Interviewer: The target is a transcriptional repressor from Neisseriales: MQTLDNLLTYCQNNNIQLTEQQTLLLDIILQSAHPISATELLDALKIHNPKANRMTIHRGLERLTEQSLIHKIQFNNTYSICQHISNHNCQMLVCIKCNNQTEIHSHNLCHSLNRLHQDYQFTVTSPIEITGICNQCNSKQ

The starting nanobody, numbered sequentially, is: QVQLVESGGGLVQPGRSLRLSCAASGYTGLIIRLAWYRQAPGKQRELVASIYLLGNTNYADSVKGRFTISRDNGKNTVYLQMNSLKPEDTAVYYCNVNRLDYWGQGTQVTVSS

In silico complex, binder last:
């Protein structure tokens, strides 16, 4: 399970400087049971930092995503913590029914994606998002 | 200017308890992280416990289950409840704000027969 201390130690070791607001933003995402939207993040952030606004939130989320500390889920424009920050080739399974997100590292999928670079001269720079229906949701008919 | 005042240390017998406190003043930003470190003679300062603004905590393996960190956000104060103290816990205890390289005088904890 990812912790804020581990994330901040990673930042220190890699010369990533986060502002106090960006650190609080990261902690809010970490504490969330489910992926969380920018609107929800802004509301939560304003409880502790009333000066927070939409522009600084989007800038902070962009920074945290760029540094691979969080993942943006394109299906519903939400954010979740990166569970394996030392591994840059992860895939995200997103259930379209319950919005649960699972981070996976399939060796076979990683191998196939690396071949895209060789075969099409195309560099994958972010985790691949795979949308579908999880087993739990699929069994509730 | 940040001021850190640790208190609550003392000489106690093994198995006893102490409660440390640290008041932080003069910090104008958000206090996201409060932590306790300790330094025994001849050793490096080591993290004992940390607590974040939203309540998540971390503990060194050597103190898990015996020590409890807490904070009072209204007073910018961090506490360390130390139960079942062992001679190995003997050290000067320091508090820390936001991982900054700024330290007070600390408070001595001595556990001995």
């Amino acid at each position: 399970m990812q912790t804020l201390d581990n994330l901040l130690t990673y930042c220190q070791n890699n010369n990533i400087q986060l502002t106090e607001q960006q650190t609080l933003l990261l902690d809010i995402i970490l504490q969330s049971a489910h992926p969380i939207s920018a609107t929800e993040l802004l509301d939560a952030l304003k409880i502790h930092n009333p000066k927070a606004n939409r522009m600084t939130i989007h800038r902070g989320l962009e920074r945290l995503t760029e540094q691979s500390l969080i993942h943006k889920i394109q299906f519903n424009n939400t954010y979740s913590i990166c569970q394996h920050i030392s591994n840059h080739n992860c895939q995200m399974l997103v259930c379209i029914k319950c919005n649960n997100q699972t981070e996976i590292h399939s060796h076979n999928l990683c191998h196939s994606l690396n071949r895209l670079h060789q075969d099409y001269q195309f560099t994958v720079t972010s985790p691949i998002e795979i949308t579908g229906i999880c087993n739990q949701c699929n069994s509730k008919q | 200017q940040v001021q850190l005042v640790e208190s609550g240390g003392g000489l106690v017998q093994p198995g006893r308890s102490l409660r440390l406190s640290c008041a932080a003043s003069g910090y104008t930003g958000l206090i996201i992280r409060l932590a306790w470190y300790r330094q025994a003679p001849g050793k490096q300062r080591e993290l004992v416990a940390s607590i974040y603004l939203l309540g998540n905590t971390n503990y060194a393996d050597s103190v898990k289950g015996r020590f409890t960190i807490s904070r009072d956000n209204g007073k910018n104060t961090v506490y360390l409840q130390m139960n079942s103290l062992k001679p190995e816990d003997t050290a000067v205890y320091y508090c820390n704000v936001n991982r900054l390289d700024y330290w007070g005088q600390g408070t001595q904890v001595t556990v001995s027969s």

Designer: Every structure and effect on binding described here comes from computation rather than experiment.

Interviewer: What does I32V/L34M/R99M do? Ile32 in CDR1 rests on target Glu20 and Thr23, while Leu34 has no stable contact. Arg99 in CDR3 pairs with target Asp5, touches Leu8 and hydrogen-bonds to Thr9.

Designer: This variant outperforms the start in silico and becomes the baseline. Val32 adds target Leu24, Met34 stays uninvolved, and Met99 trades arginine's polar bonds for packing on target Leu8 and Gln12. CDR2 gains hydrogen bonds too. Nonpolar packing may suit position 99, but no single mutation can take the credit.

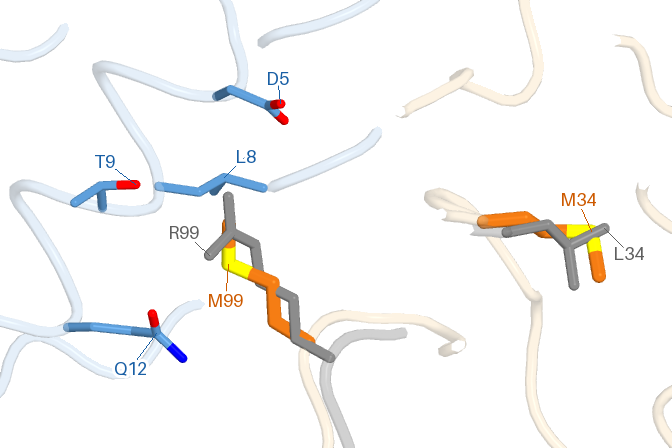
R99M and L34M with target Asp5, Leu8, Thr9 and Gln12, showing old side chains in gray, new ones in orange and target residues in blue. Dashes in these pictures mark polar contacts in a single prediction; the description keeps to bonds found in a majority of the models.

Interviewer: And S50Y/Y52H/L54F in CDR2? Ser50 and Tyr52 hydrogen-bond to target Asp5, and Tyr52 also covers Leu4 and Leu8. Binder Leu54 lies against target Leu24, Asp27, Ile28 and His48.

Designer: It underperforms badly in silico, with no reliable pose. Disturbed bonding to Asp5 and crowding by the added rings are both plausible causes.

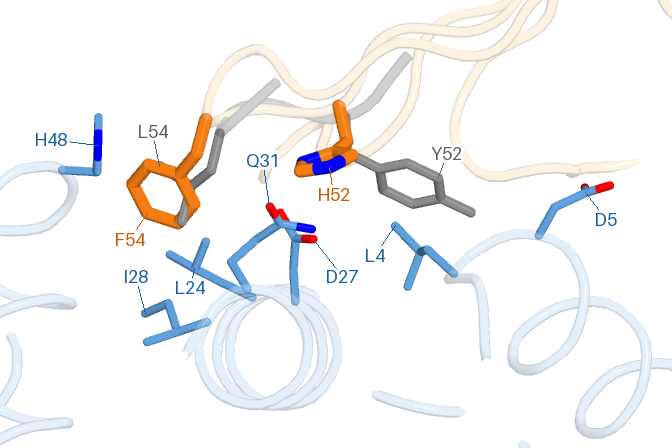
L54F and Y52H with target Leu4, Asp5, Leu24, Asp27 and Ile28.

Interviewer: What about G29R/L30W/M99H? In CDR1, Gly29 grazes target Glu20 and the Leu30 backbone hydrogen-bonds to it. Met99 sits on target Leu8 and Gln12.

Designer: In silico, it underperforms by a wide margin and finds no convincing placement. The larger CDR1 side chains may not fit, though His99 could contribute.

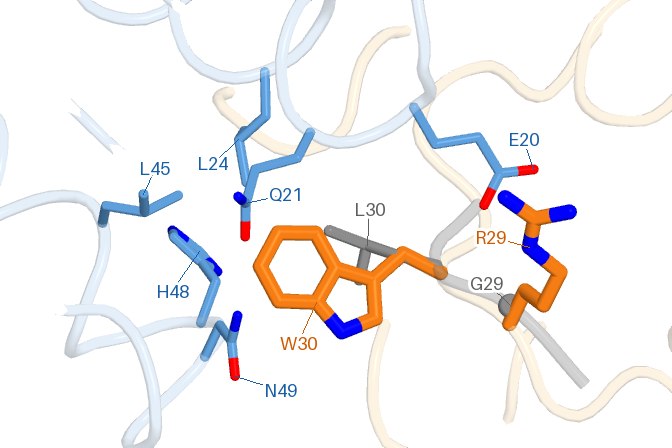
L30W and G29R with target Glu20, Leu24, His48 and Asn49.

Interviewer: L100S changes a CDR3 residue with no lasting target contact. Does it matter?

Designer: It roughly matches the baseline in silico and is not kept. Ser100 makes no stable contact either, which probably explains the tie, although CDR1 loses some contact with target Glu20.

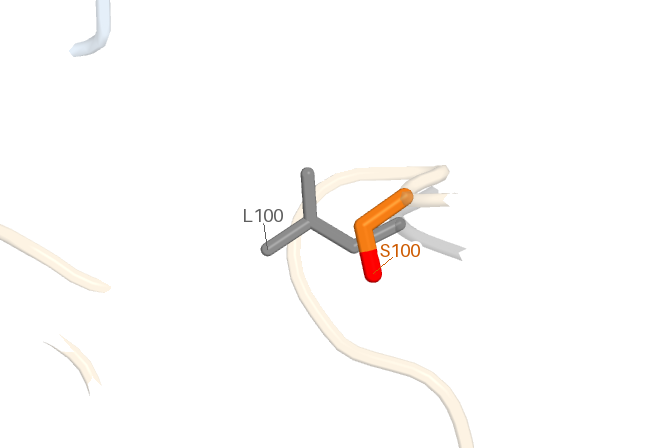
L100S, with no target residue near enough to draw.

Interviewer: How does L30H fare alone, at the binder leucine whose backbone bonds to target Glu20?

Designer: It underperforms severely in silico, leaving no trustworthy pose. Histidine could make the same backbone bond, so the side chain evidently matters. Leucine's shape and nonpolar character may help seat the loop.

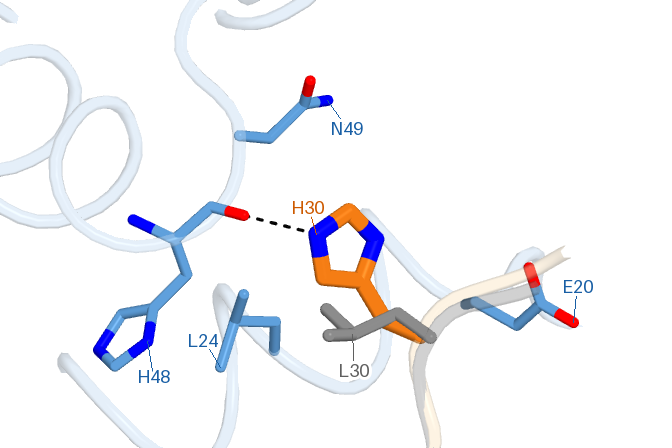
L30H with target Glu20, Leu24, His48 and Asn49.

Interviewer: Next is G29A/R33G/S50G. Binder Gly29 brushes target Glu20, while Arg33 in CDR1 forms a salt bridge with target Asp5 and Ser50 hydrogen-bonds to that same aspartate.

Designer: The variant heavily underperforms in silico, and its placement is uncertain. Glycines cannot supply those side-chain bonds, so Asp5 is probably left short of partners, though no mutation is isolated.

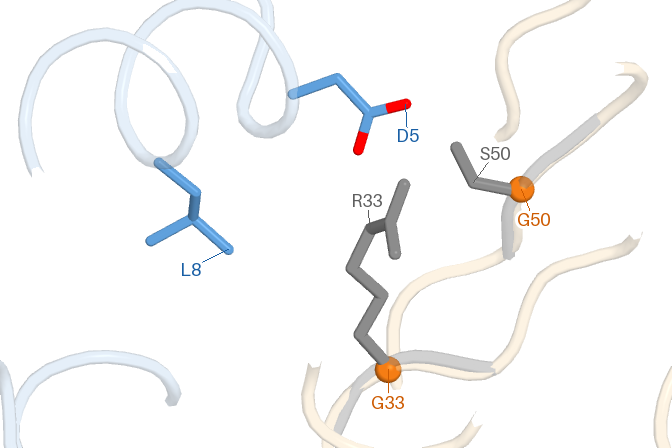
R33G and S50G with target Asp5 and Leu8, the variant overlaid on the baseline pose.

Interviewer: And L30F/R33L/N56R? Binder Leu30 and Arg33 hold target Glu20 and Asp5, respectively. Asn56 in CDR2 only skims target Leu4, Asp27, Leu30 and Gln31.

Designer: Here the variant underperforms sharply in silico, with no dependable pose. Leucine cannot replace the salt bridge, and a ring at binder position 30 may fit poorly. The effect of Arg56 is unclear.

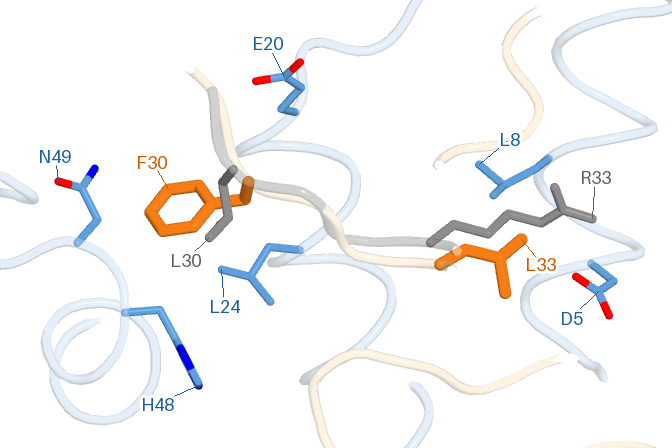
L30F and R33L with target Asp5, Leu8, Glu20 and Leu24.

Interviewer: What does L30V do at the residue bonded through its backbone to target Glu20?

Designer: It underperforms in silico, though less drastically than histidine. The backbone bond survives, but binder Met99 loses its packing on target Gln12. The shorter, branched valine may seat the nanobody slightly differently.

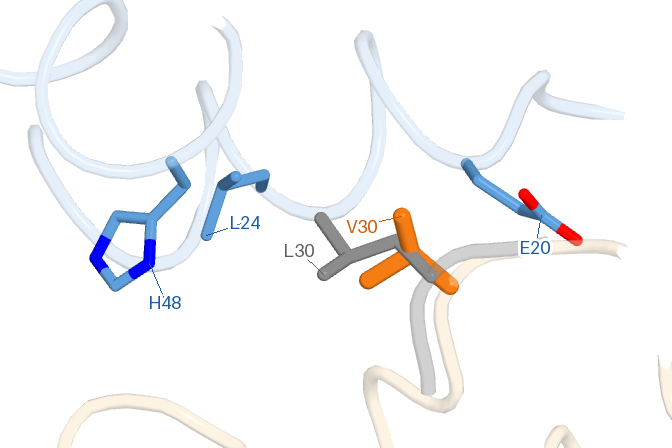
L30V with target Glu20, Leu24 and His48.

Interviewer: Then L54Q. Binder Leu54 packs against target Leu24, Asp27, Ile28 and His48, and its backbone bonds to Asp27 and Gln31.

Designer: Glutamine underperforms leucine in silico. It makes only glancing contact, and the backbone bonds disappear. A long polar side chain seems ill suited to this partly hydrophobic patch.

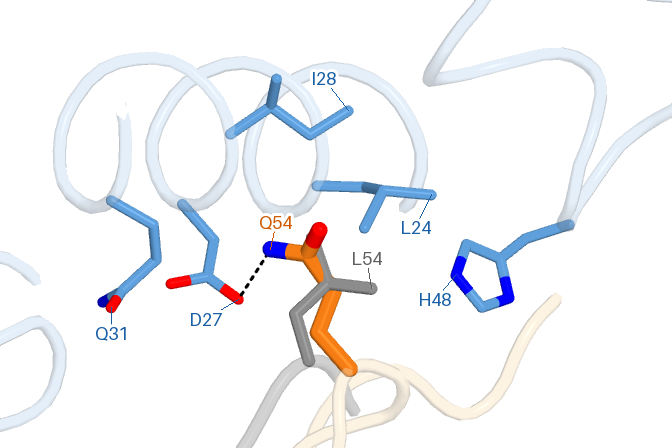
L54Q with target Leu24, Asp27, Ile28, Gln31 and His48.

Interviewer: And L54A, replacing that same leucine on target Leu24, Asp27, Ile28 and His48?

Designer: Alanine outperforms it in silico, giving a new baseline. Ala54 keeps the backbone bond to target Asp27 and packs on Asp27 and Ile28. Binder Tyr52 now touches Asp27 too, while Leu53 and Asn56 gain hydrogen bonds to it. A small nonpolar side chain probably lets CDR2 settle closer to the helix, outweighing the contacts given up.

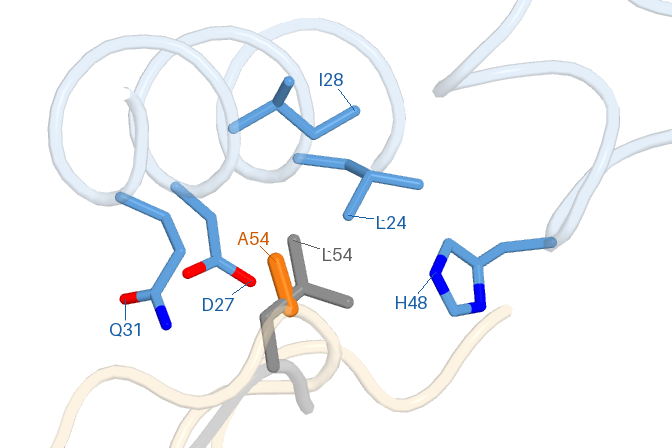
L54A with target Leu24, Asp27, Ile28, Gln31 and His48.

Interviewer: What happens with L30M/R33E/M99I? Binder Leu30 now both packs against and bonds to target Glu20. Arg33 pairs with target Asp5, and Met99 contacts target Leu8 and Gln12.

Designer: No credible pose emerges, and it greatly underperforms in silico. Glu33 would face Asp5 with a like charge, a likely source of repulsion, although the other mutations may add to the loss.

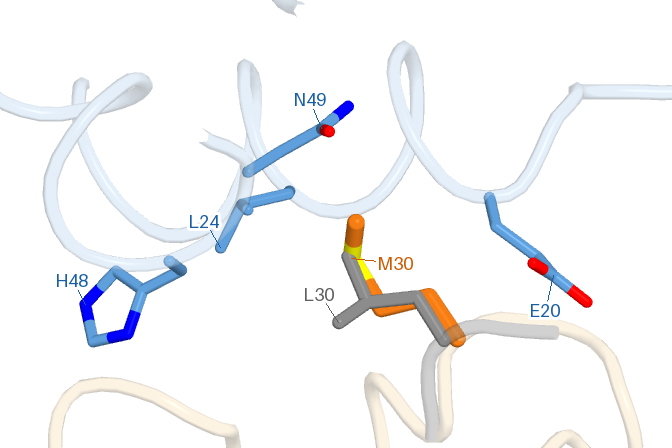
L30M with target Glu20, Leu24, His48 and Asn49, the variant overlaid on the baseline pose.

Interviewer: And M99I by itself, where methionine spans target Leu8 and Gln12?

Designer: That underperforms the baseline in silico. Ile99 keeps Leu8 but loses Gln12, suggesting that methionine's flexible reach matters beyond simply being nonpolar.

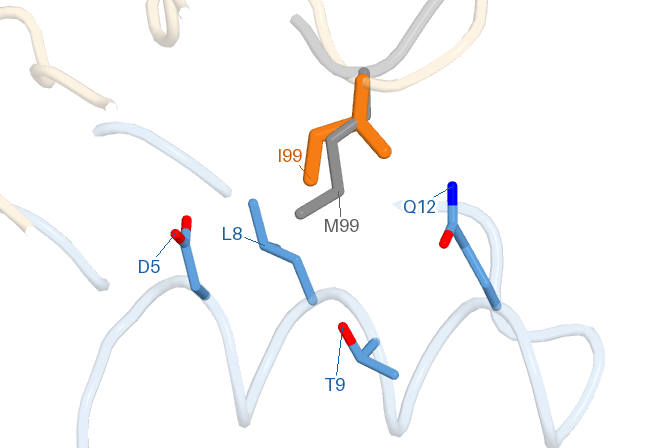
M99I with target Asp5, Leu8, Thr9 and Gln12.

Interviewer: How about L30V/R33G/N56W? Binder Leu30 meets target Glu20, and Arg33 meets target Asp5. Asn56 now hydrogen-bonds to target Asp27 and Gln31 and packs on the target's Leu30.

Designer: In silico it underperforms drastically, without a settled pose. Val30 was already unfavorable alone. Losing the salt bridge and replacing asparagine's compact amide with a bulky ring probably compound that.

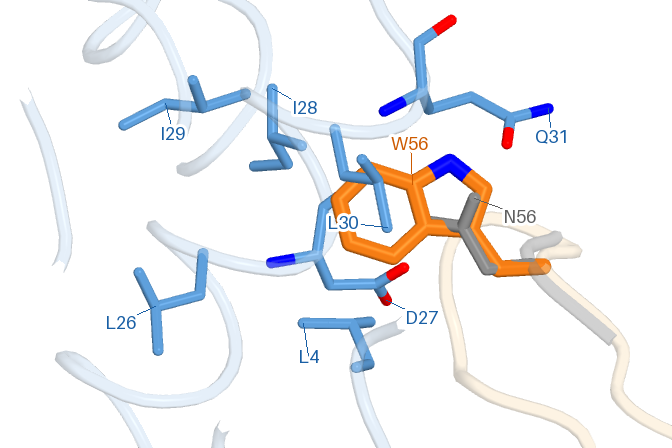
N56W with target Leu4, Asp27, Leu30 and Gln31, the variant overlaid on the baseline pose.

Interviewer: What of Y27V/V32R/L53Y? Tyr27 in CDR1 hydrogen-bonds to target Glu20, and Val32 touches target Glu20, Thr23 and Leu24. Leu53 in CDR2 packs on target Leu24 and His48, its backbone bonding to Asp27.

Designer: This one underperforms by a long way in silico, and the nanobody docks differently. Val27 has no stable contact, Arg32 pairs with target Asp27 and touches Leu4 and Gln31, and Tyr53 lands on target Asp5. The new salt bridge apparently cannot compensate for the lost fit around Glu20 and Leu24.

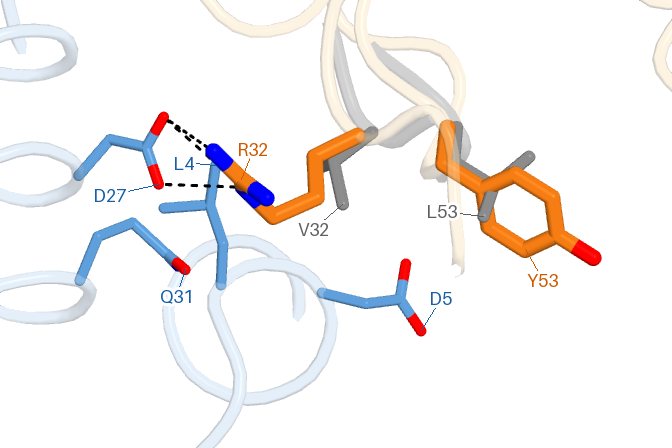
V32R and L53Y with target Leu4, Asp5, Asp27 and Gln31, the baseline binder overlaid on the new pose.

Interviewer: And R33W/Y52H/A54D? Binder Arg33 and Tyr52 both bond to target Asp5, with Tyr52 also covering Leu4, Leu8 and Asp27. Ala54 nestles against target Asp27 and Ile28.

Designer: It strongly underperforms in silico and has no well-defined pose. The salt bridge is impossible, and Asp54 would bring negative charge beside target Asp27. Either could be responsible, as could the smaller ring at 52.

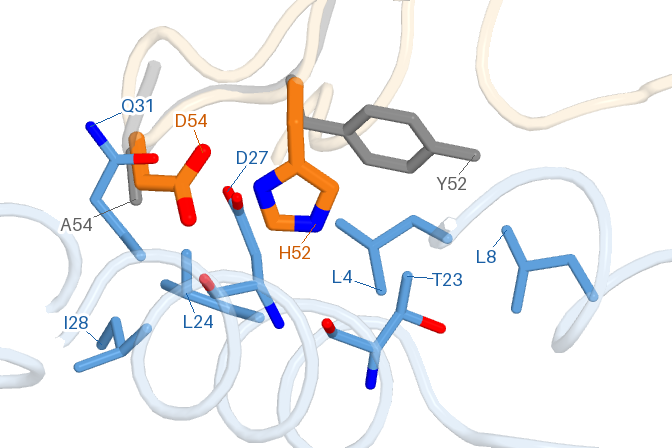
Y52H and A54D with target Leu4, Leu8, Leu24, Asp27 and Ile28, the variant overlaid on the baseline pose.

Interviewer: Which design comes out best overall?

Designer: The one carrying I32V/L34M/L54A/R99M. It far outperforms the start in silico, with moderate confidence in the predicted interface. Its sequence is: QVQLVESGGGLVQPGRSLRLSCAASGYTGLIVRMAWYRQAPGKQRELVASIYLAGNTNYADSVKGRFTISRDNGKNTVYLQMNSLKPEDTAVYYCNVNMLDYWGQGTQVTVSS

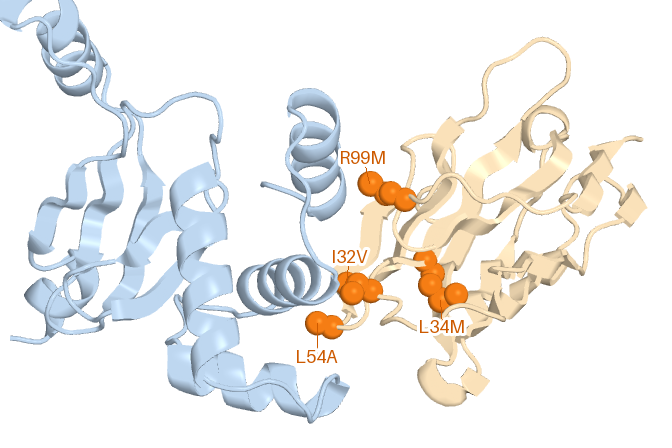
The final complex, with the target pale blue, the binder pale orange and the I32V/L34M/L54A/R99M side chains as orange spheres.

Interviewer: So what does this target want from a binder?

Designer: The predictions favor polar partners for the acidic residues on its helices, with nonpolar packing between them. Target Asp5 takes a positive charge from binder Arg33 and hydrogen bonds from Ser50, Tyr52 and Asn58. Target Glu20 takes Tyr27 and the binder's Leu30 backbone. Target Asp27 takes Asn56 and the CDR2 backbone, while binder Val32 and Leu53 cover target Leu24.

Single mutations give the clearest guidance: leucine at binder position 30, a small nonpolar alanine at 54, and methionine at 99 to reach target Leu8 and Gln12. The predictions disfavor histidine or valine at 30, glutamine at 54 and isoleucine at 99. More tentatively, since the evidence comes from combined mutations, they argue against removing Arg33, adding bulky rings to CDR2 or placing negative charge beside the target's aspartates.